# Designing a minibinder against the thioesterase PaaI

The site on the acyl-coenzyme A thioesterase PaaI from Reichenbachiella posed a mixed chemical problem. Aromatic and aliphatic side chains lay beside a strand with accessible backbone groups, and lysines and arginines bordered both. A binder had to cover greasy surface while accommodating polar atoms and positive charge.

Target sequence: MNNTPRLSFTDRQRKFSRQFTSSWKLRLFLIAKLPMGWLSGMKVIEINEDQAVTTVKHRWLNQNPFGSMYFAVQGMAAELSTGVLALTATQGVKPKILTIIVENKAEFLKQAKERIYFTCADAQKMLAGVEQAKKSTESVTVSARVEGKTKSGTLVSVFHFSWNFKRLD

Starting design, a helical minibinder of 86 residues: MDEEEIEEFVDLVIEMVQAADEGDEERAMELLQEIRKNFPYDAQTRFDVISNAMALYFDEDLKDDPEEIKKLLIEAVKYIEEINNQ

The predicted pose of the binder on its target:
């Protein structure tokens, strides 16, 4: 047995996570960062104690002249898959926990010429990171990995994001 | 930014999140443009603050305590500024 038992979402975390699958509120939130033409095909389709999955549709407005989805579009959908997990992990926690992204890295392996699914399977790391942050005035940084894949499973991109959790007193 | 400027920024961010929650997309966009015009933060900093504002706004422990939301978000802005200056 490892010394870190599996964490479950609380009822508050589960309720909060469902707000991200409501497309209209999430889209309004992301307006601050993305052009409107890139947002209409971007969705959060899964959030649970294991992973989050976001998806982005290949569209006329989000592709380069050769028909490949812009890297920035992929990056935003990938970041969102980690961000929904990080924000969910902070819900209902006392003391309140601030979270910010402090590092990112991307690898583009193949052209994205269709809908891409971005999976972050590090939900347990986010939950554990918040539990650590509750116990200290020093912040905790969690690194998350995201795989961008086609529906058939072809890997087109990989992202790494580091999230910092800070206890608010 | 000084404390008064941070407070003004936070008031606009909270109002923008509220407008988005109410489905008033036009008002949320107007508030975002006002924030961009009047405060020197870059896009990533604004996103970090807005993300945490959403987390606090939707927190059931804070739902009836708008002054606590504002207080905590001011602390968050100060931390984000500190991190960005290091």
């Amino acid at each position: 047995m490892n010394n870190t038992p599996r964490l479950s979402f609380t009822d508050r975390q589960r309720k909060f996570s469902r707000q991200f699958t409501s497309s209209w509120k999430l889209r309004l939130f992301l307006i601050a960062k993305l052009p409107m033409g890139w947002l209409s095909g971007m969705k959060v389709i899964e959030i649970n104690e294991d992973q989050a999955v976001t998806t982005v549709k290949h569209r006329w407005l989000n592709q380069n002249p050769f028909g490949s989805m812009y890297f920035a579009v992929q990056g935003m959908a990938a970041e969102l898959s980690t961000g929904v997990l990080a924000l969910t992990a902070t819900q209902g926690v006392k003391p309140k926990i601030l979270t910010i992204i402090v590092e990112n890295k991307a690898e583009f392996l193949k052209q994205a010429k269709e809908r891409i699914y971005f999976t972050c399977a590090d939900a347990q790391k986010m939950l554990a990171g918040v539990e650590q942050a509750k116990k200290s005035t020093e912040s905790v940084t969690v690194s998350a990995r995201v795989e961008g894949k086609t529906k058939s499973g072809t890997l087109v991109s990989v992202f790494h994001f580091s999230w910092n959790f800070k206890r608010l007193d | 930014m000084d404390e008064e400027e941070i407070e003004e920024f936070v008031d606009l961010v909270i109002e923008m999140v509220q407008a988005a929650d109410e489905g008033d997309e036009e008002r949320a966009m107007e508030l975002l443009q006002e924030i961009r015009k009047n405060f020197p933060y870059d896009a990533q900093t604004r996103f970090d603050v807005i993300s945490n504002a959403m987390a606090l706004y939707f927190d059931e422990d804070l739902k009836d305590d708008p002054e606590e939301i504002k207080k905590l978000l001011i602390e968050a802005v100060k931390y984000i500024e500190e991190i960005n200056n290091q």

All structures and binding outcomes here were computed, and none was tested by experiment. Each trial made one replacement in the binder and was compared with the current lead, initially the starting design.

Trial 1. D48H made predicted binding stronger. In the binder's third helix, Asp48 had packed against the target's Ile100. Histidine kept that contact, reached Ile101 as well and hydrogen-bonded to its backbone. A ring able to both cover hydrophobic surface and donate a hydrogen bond probably suited this strand better than a carboxylate. Although the binder's Asp61 lost a salt bridge to target Lys94, this design became the current lead.

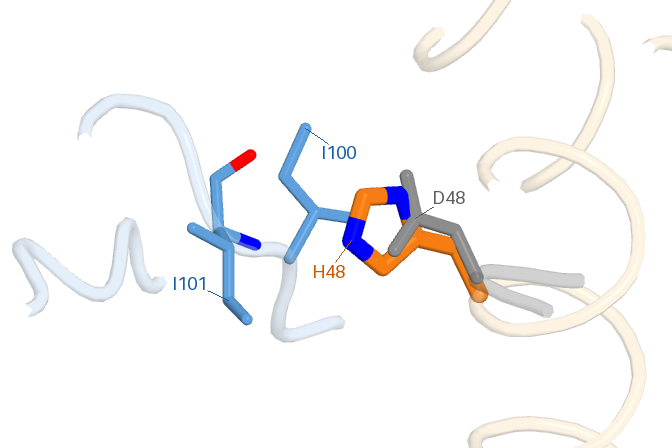
D48H beside target Ile100 and Ile101, with the old side chain in gray, the new one in orange and target residues in blue. In every panel, a dashed line is a polar contact in that particular model; a bond that most other predictions lack is treated as absent in the text.

Trial 2. With S51I, predicted binding was stronger. Ser51, a turn further along the third helix, had touched the target's Phe29 and Leu87, and isoleucine extended this to Trp163. The larger, nonpolar side chain likely filled this greasy patch more completely. Elsewhere, binder Glu25 gained a salt bridge to target Arg27 and binder Ile50 met Ala32, while binder Arg36 lost a hydrogen bond to the Ile31 backbone and binder Met54 left Phe29. The current lead now carried D48H+S51I.

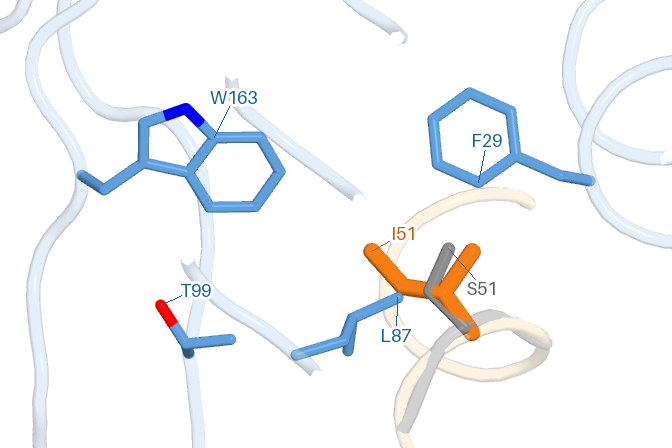
S51I with target Phe29, Leu87, Thr99 and Trp163.

Trial 3. E25F left predicted binding about the same. Glu25, in the second helix, had lain against the target's Arg27 and formed a salt bridge with it. Phenylalanine traded the charge pair for packing on Trp24, Arg27 and Ile31, with no evident net benefit, so glutamate stayed.

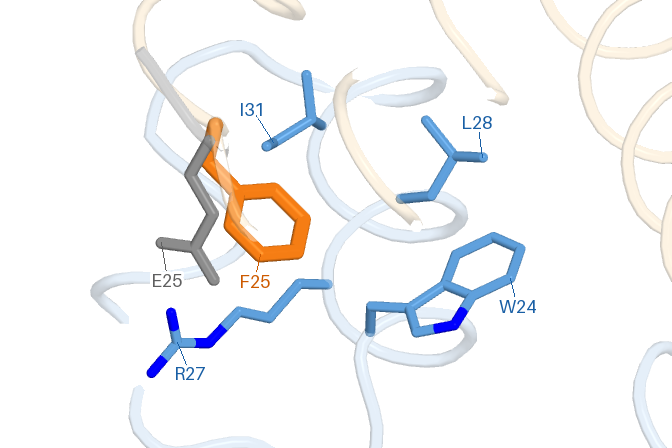
E25F with target Trp24, Arg27, Leu28 and Ile31.

Trial 4. E75Q had no clear effect on predicted binding and was not kept. Both glutamate and glutamine at this fourth-helix position only grazed the target's Leu168 and Asp169, which may be why removing the charge mattered little. Binder Met54 regained its contact with target Phe29, to no apparent advantage.

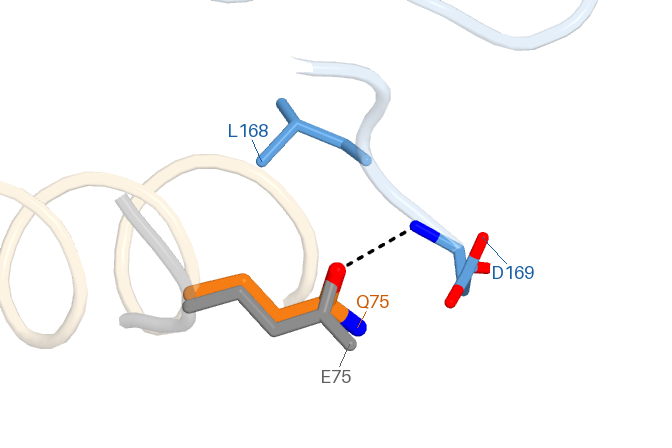
E75Q near target Leu168 and Asp169.

Trial 5. After N52V, predicted binding was far weaker, and the replacement was discarded. Asn52, in the third helix, had packed on the target's Leu98 and hydrogen-bonded to the backbone of Thr99. With valine, the complex could not be modelled reliably, so its new contacts were unknown. Valine's side chain cannot hydrogen-bond, and it may have left a backbone group buried without a partner, though its branched shape could also have fitted poorly.

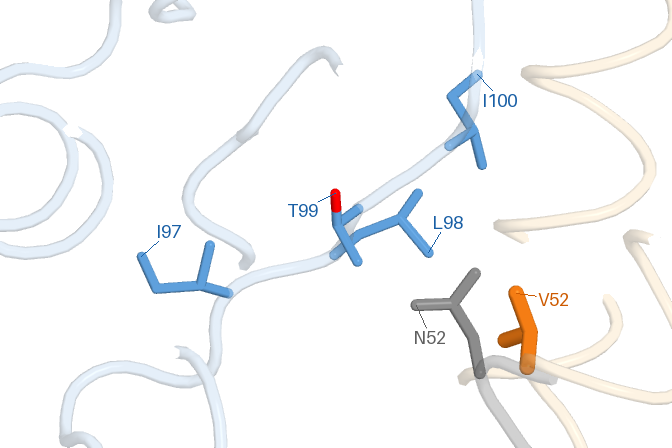
N52V beside the target strand from Ile97 to Ile100.

Trial 6. Y79H gave essentially unchanged predicted binding. Tyr79, in the fourth helix, had rested on the target's Leu98 and Lys166 and hydrogen-bonded to Asn164. Histidine preserved the packing without the hydrogen bond, suggesting that this bond contributed little. The current lead retained tyrosine.

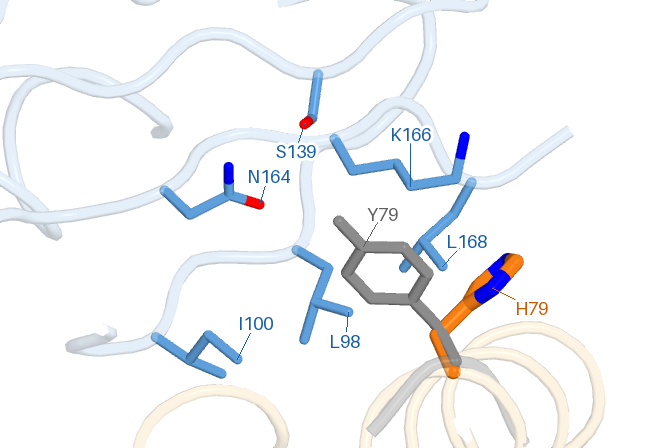
Y79H with target residues including Leu98, Asn164 and Lys166.

Trial 7. Under F47M, predicted binding held roughly steady. Phe47, in the third helix, had contacted the target's Phe29, Ala32, Lys33 and Glu79, whereas methionine reached only Ala32 and Lys33. A flexible hydrophobic side chain seemed sufficient despite its smaller footprint, but it was not adopted.

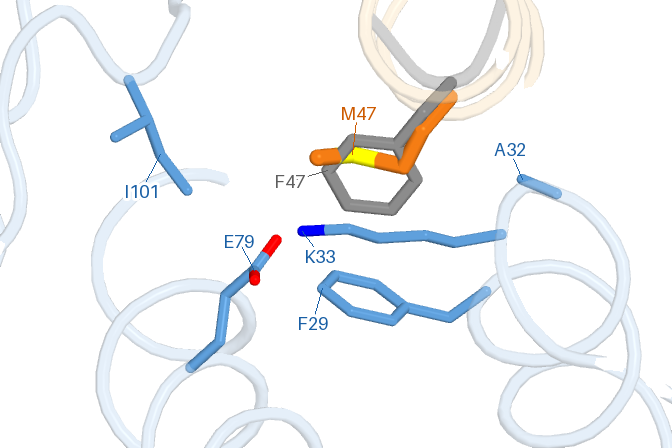
F47M with target Phe29, Ala32, Lys33, Glu79 and Ile101.

Trial 8. D21H made no real difference to predicted binding, and Asp21 remained. Either side chain at this first-helix position leaned on the target's Trp24. New packing appeared elsewhere, with binder Met16, Met54 and Asp61 meeting target Leu28, Trp24 and Lys96 respectively. The contacts did not explain why this brought no gain.

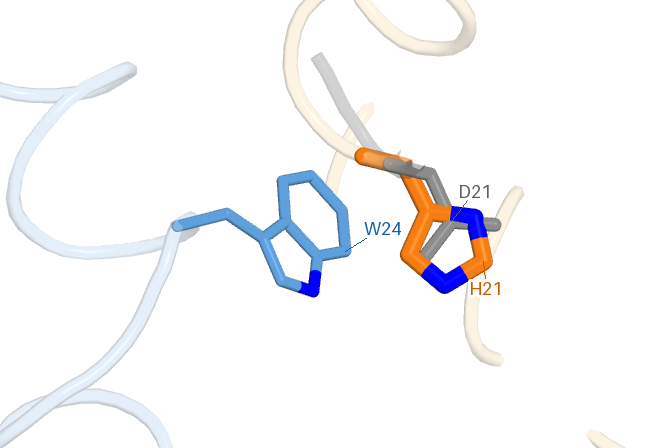
D21H beside target Trp24.

Trial 9. E60D produced similar predicted binding and was set aside. Glu60, in the loop after the third helix, had formed a salt bridge with the target's Lys15, and the shorter aspartate did likewise. The flexible lysine could presumably reach a carboxylate at either length.

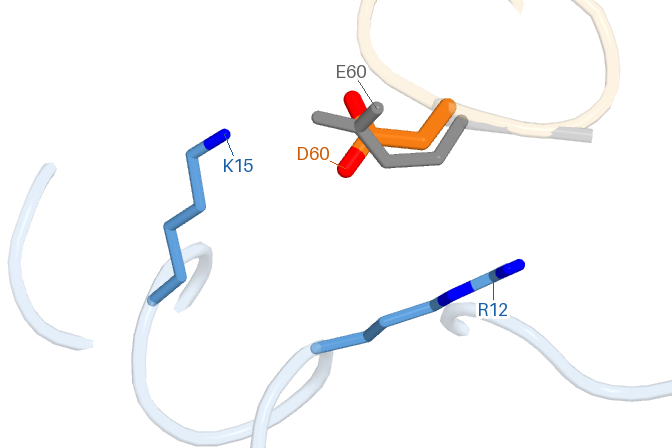
E60D with target Arg12 and Lys15.

Trial 10. Predicted binding stayed about level with D61Q. Asp61, in the same loop, had formed salt bridges with the target's Arg12 and Lys96 and packed on Lys94. Glutamine gave up both salt bridges but still touched Lys94, packed on Gly92, and hydrogen-bonded to Lys96 and the Gly92 backbone. These neutral interactions may have compensated. The current lead kept aspartate.

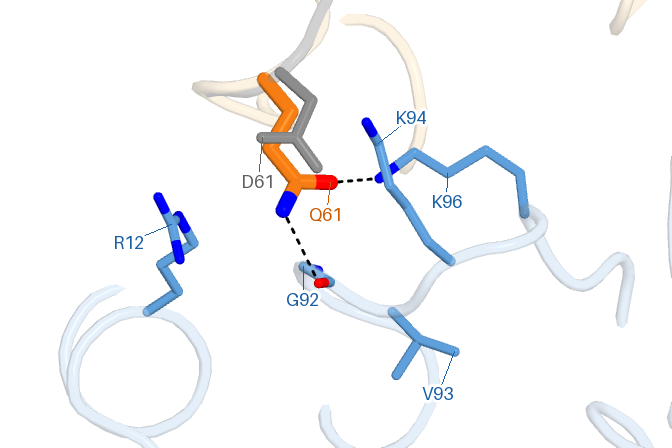
D61Q with target residues including Arg12, Gly92, Lys94 and Lys96.

Trial 11. D61K made predicted binding far weaker and was dropped. Lysine lost aspartate's contacts with the target's Arg12, Lys94 and Lys96. It instead packed on target Gly92 and hydrogen-bonded to its backbone, to which binder Asp59 also gained a bond. Because glutamine had been tolerated, missing salt bridges alone could not account for the decline. Repulsion from the surrounding basic residues was the likelier cause.

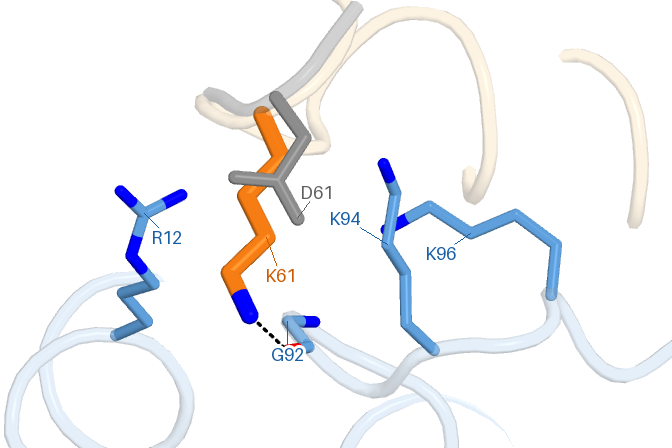
D61K with target Arg12, Gly92, Lys94 and Lys96.

Trial 12. F58M scarcely altered predicted binding, so Phe58 stayed. At the end of the third helix, phenylalanine had packed against the target's Phe16, Trp24 and Lys25. Methionine held on to Phe16 and Lys25 and exchanged Trp24 for Gln19. Nonpolar bulk appeared adequate here without an aromatic ring.

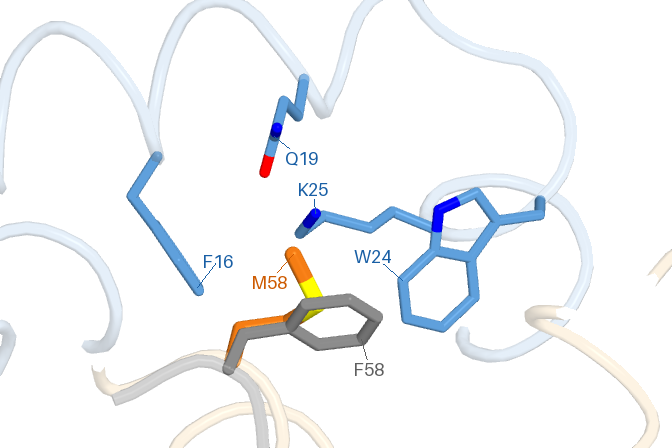
F58M with target Phe16, Gln19, Trp24 and Lys25.

Trial 13. For M16I, predicted binding was much as before, and the current lead stood. Met16, in the first helix, had only brushed the target's Leu28 and Ile31, and isoleucine brushed Leu28 alone. Neither side chain seemed engaged enough for its shape to matter.

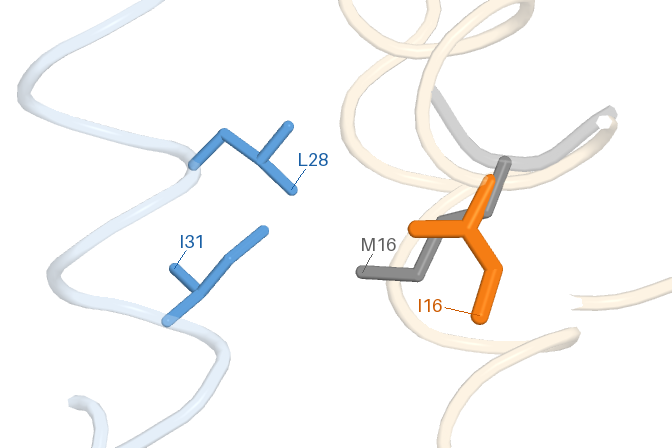
M16I near target Leu28 and Ile31.

Trial 14. A43Q brought no appreciable change in predicted binding and was not carried forward. Ala43, early in the third helix, had made no consistent contact with the target. Glutamine reached far enough to hydrogen-bond to the backbone of target Lys33. Such a peripheral bond may merely have replaced one with water, while restraining a flexible side chain.

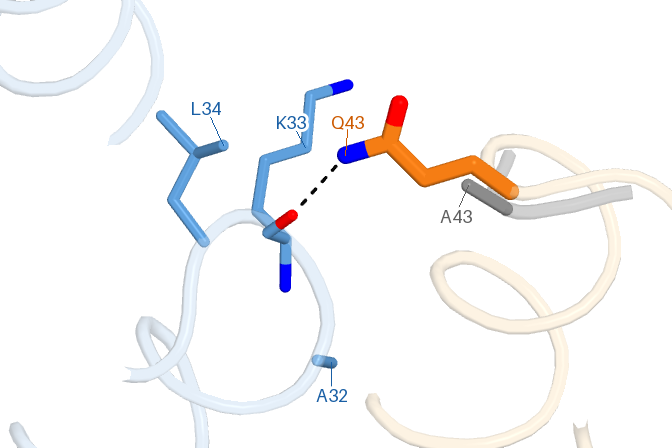
A43Q beside target Ala32, Lys33 and Leu34.

Trial 15. With E25D, predicted binding was comparable to that of the current lead, which kept Glu25. The shorter aspartate in the second helix maintained the salt bridge to the target's Arg27 but no longer packed against it. That packing was apparently dispensable.

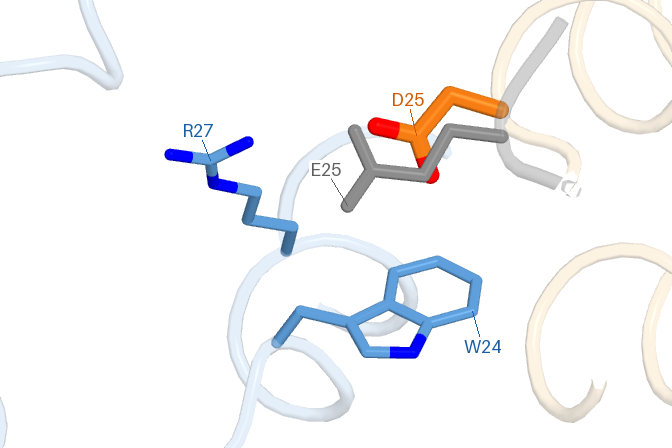
E25D with target Trp24 and Arg27.

Trial 16. E25A left predicted binding about where it was and was not retained. Alanine lost both the packing and the salt bridge with the target's Arg27 and made no lasting contact of its own. Since acidic, aromatic and small side chains all fared alike, binder position 25 probably contributed little.

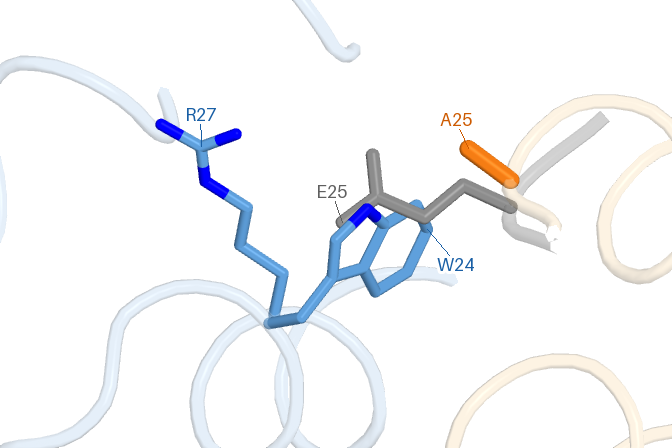
E25A near target Trp24 and Arg27.

The best design overall was the one from trial 2, carrying D48H+S51I. Its predicted binding was far stronger than that of the starting design, and its interface was modelled with confidence.

Final sequence: MDEEEIEEFVDLVIEMVQAADEGDEERAMELLQEIRKNFPYDAQTRFHVIINAMALYFDEDLKDDPEEIKKLLIEAVKYIEEINNQ

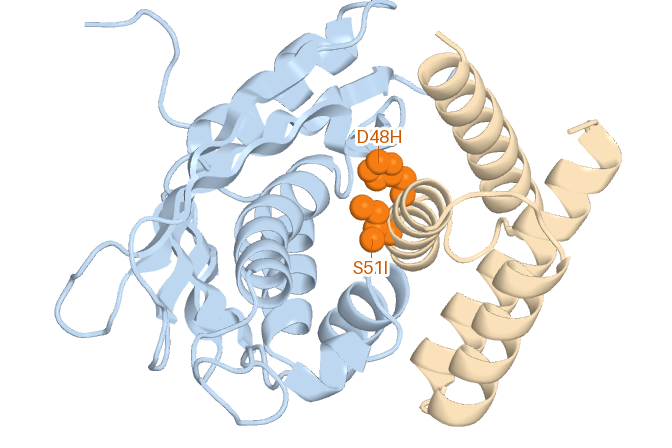
The final complex, with the target in pale blue, the binder in pale orange and the side chains that differ from the start as orange spheres.

The predictions favored a binder whose third helix matched both the target's strand and the adjoining hydrophobic patch. Three binder positions stood out. His48 combined packing on Ile100 and Ile101 with a backbone hydrogen bond, Ile51 supplied nonpolar bulk against Phe29, Leu87 and Trp163, and Asn52 offered a small amide to the Thr99 backbone. Around them, binder positions 47 and 58 accepted phenylalanine or methionine, and position 79 accepted tyrosine or histidine. Facing the target's basic residues, either acid served at binder position 60, and aspartate or neutral glutamine at 61.

The replacements to avoid, according to the predictions, were valine in place of the hydrogen-bonding Asn52 and lysine at binder position 61, amid the target's Arg12, Lys94 and Lys96. Changes at binder positions 16, 21, 25, 43 and 75 gave no predicted gain, even when they added contacts.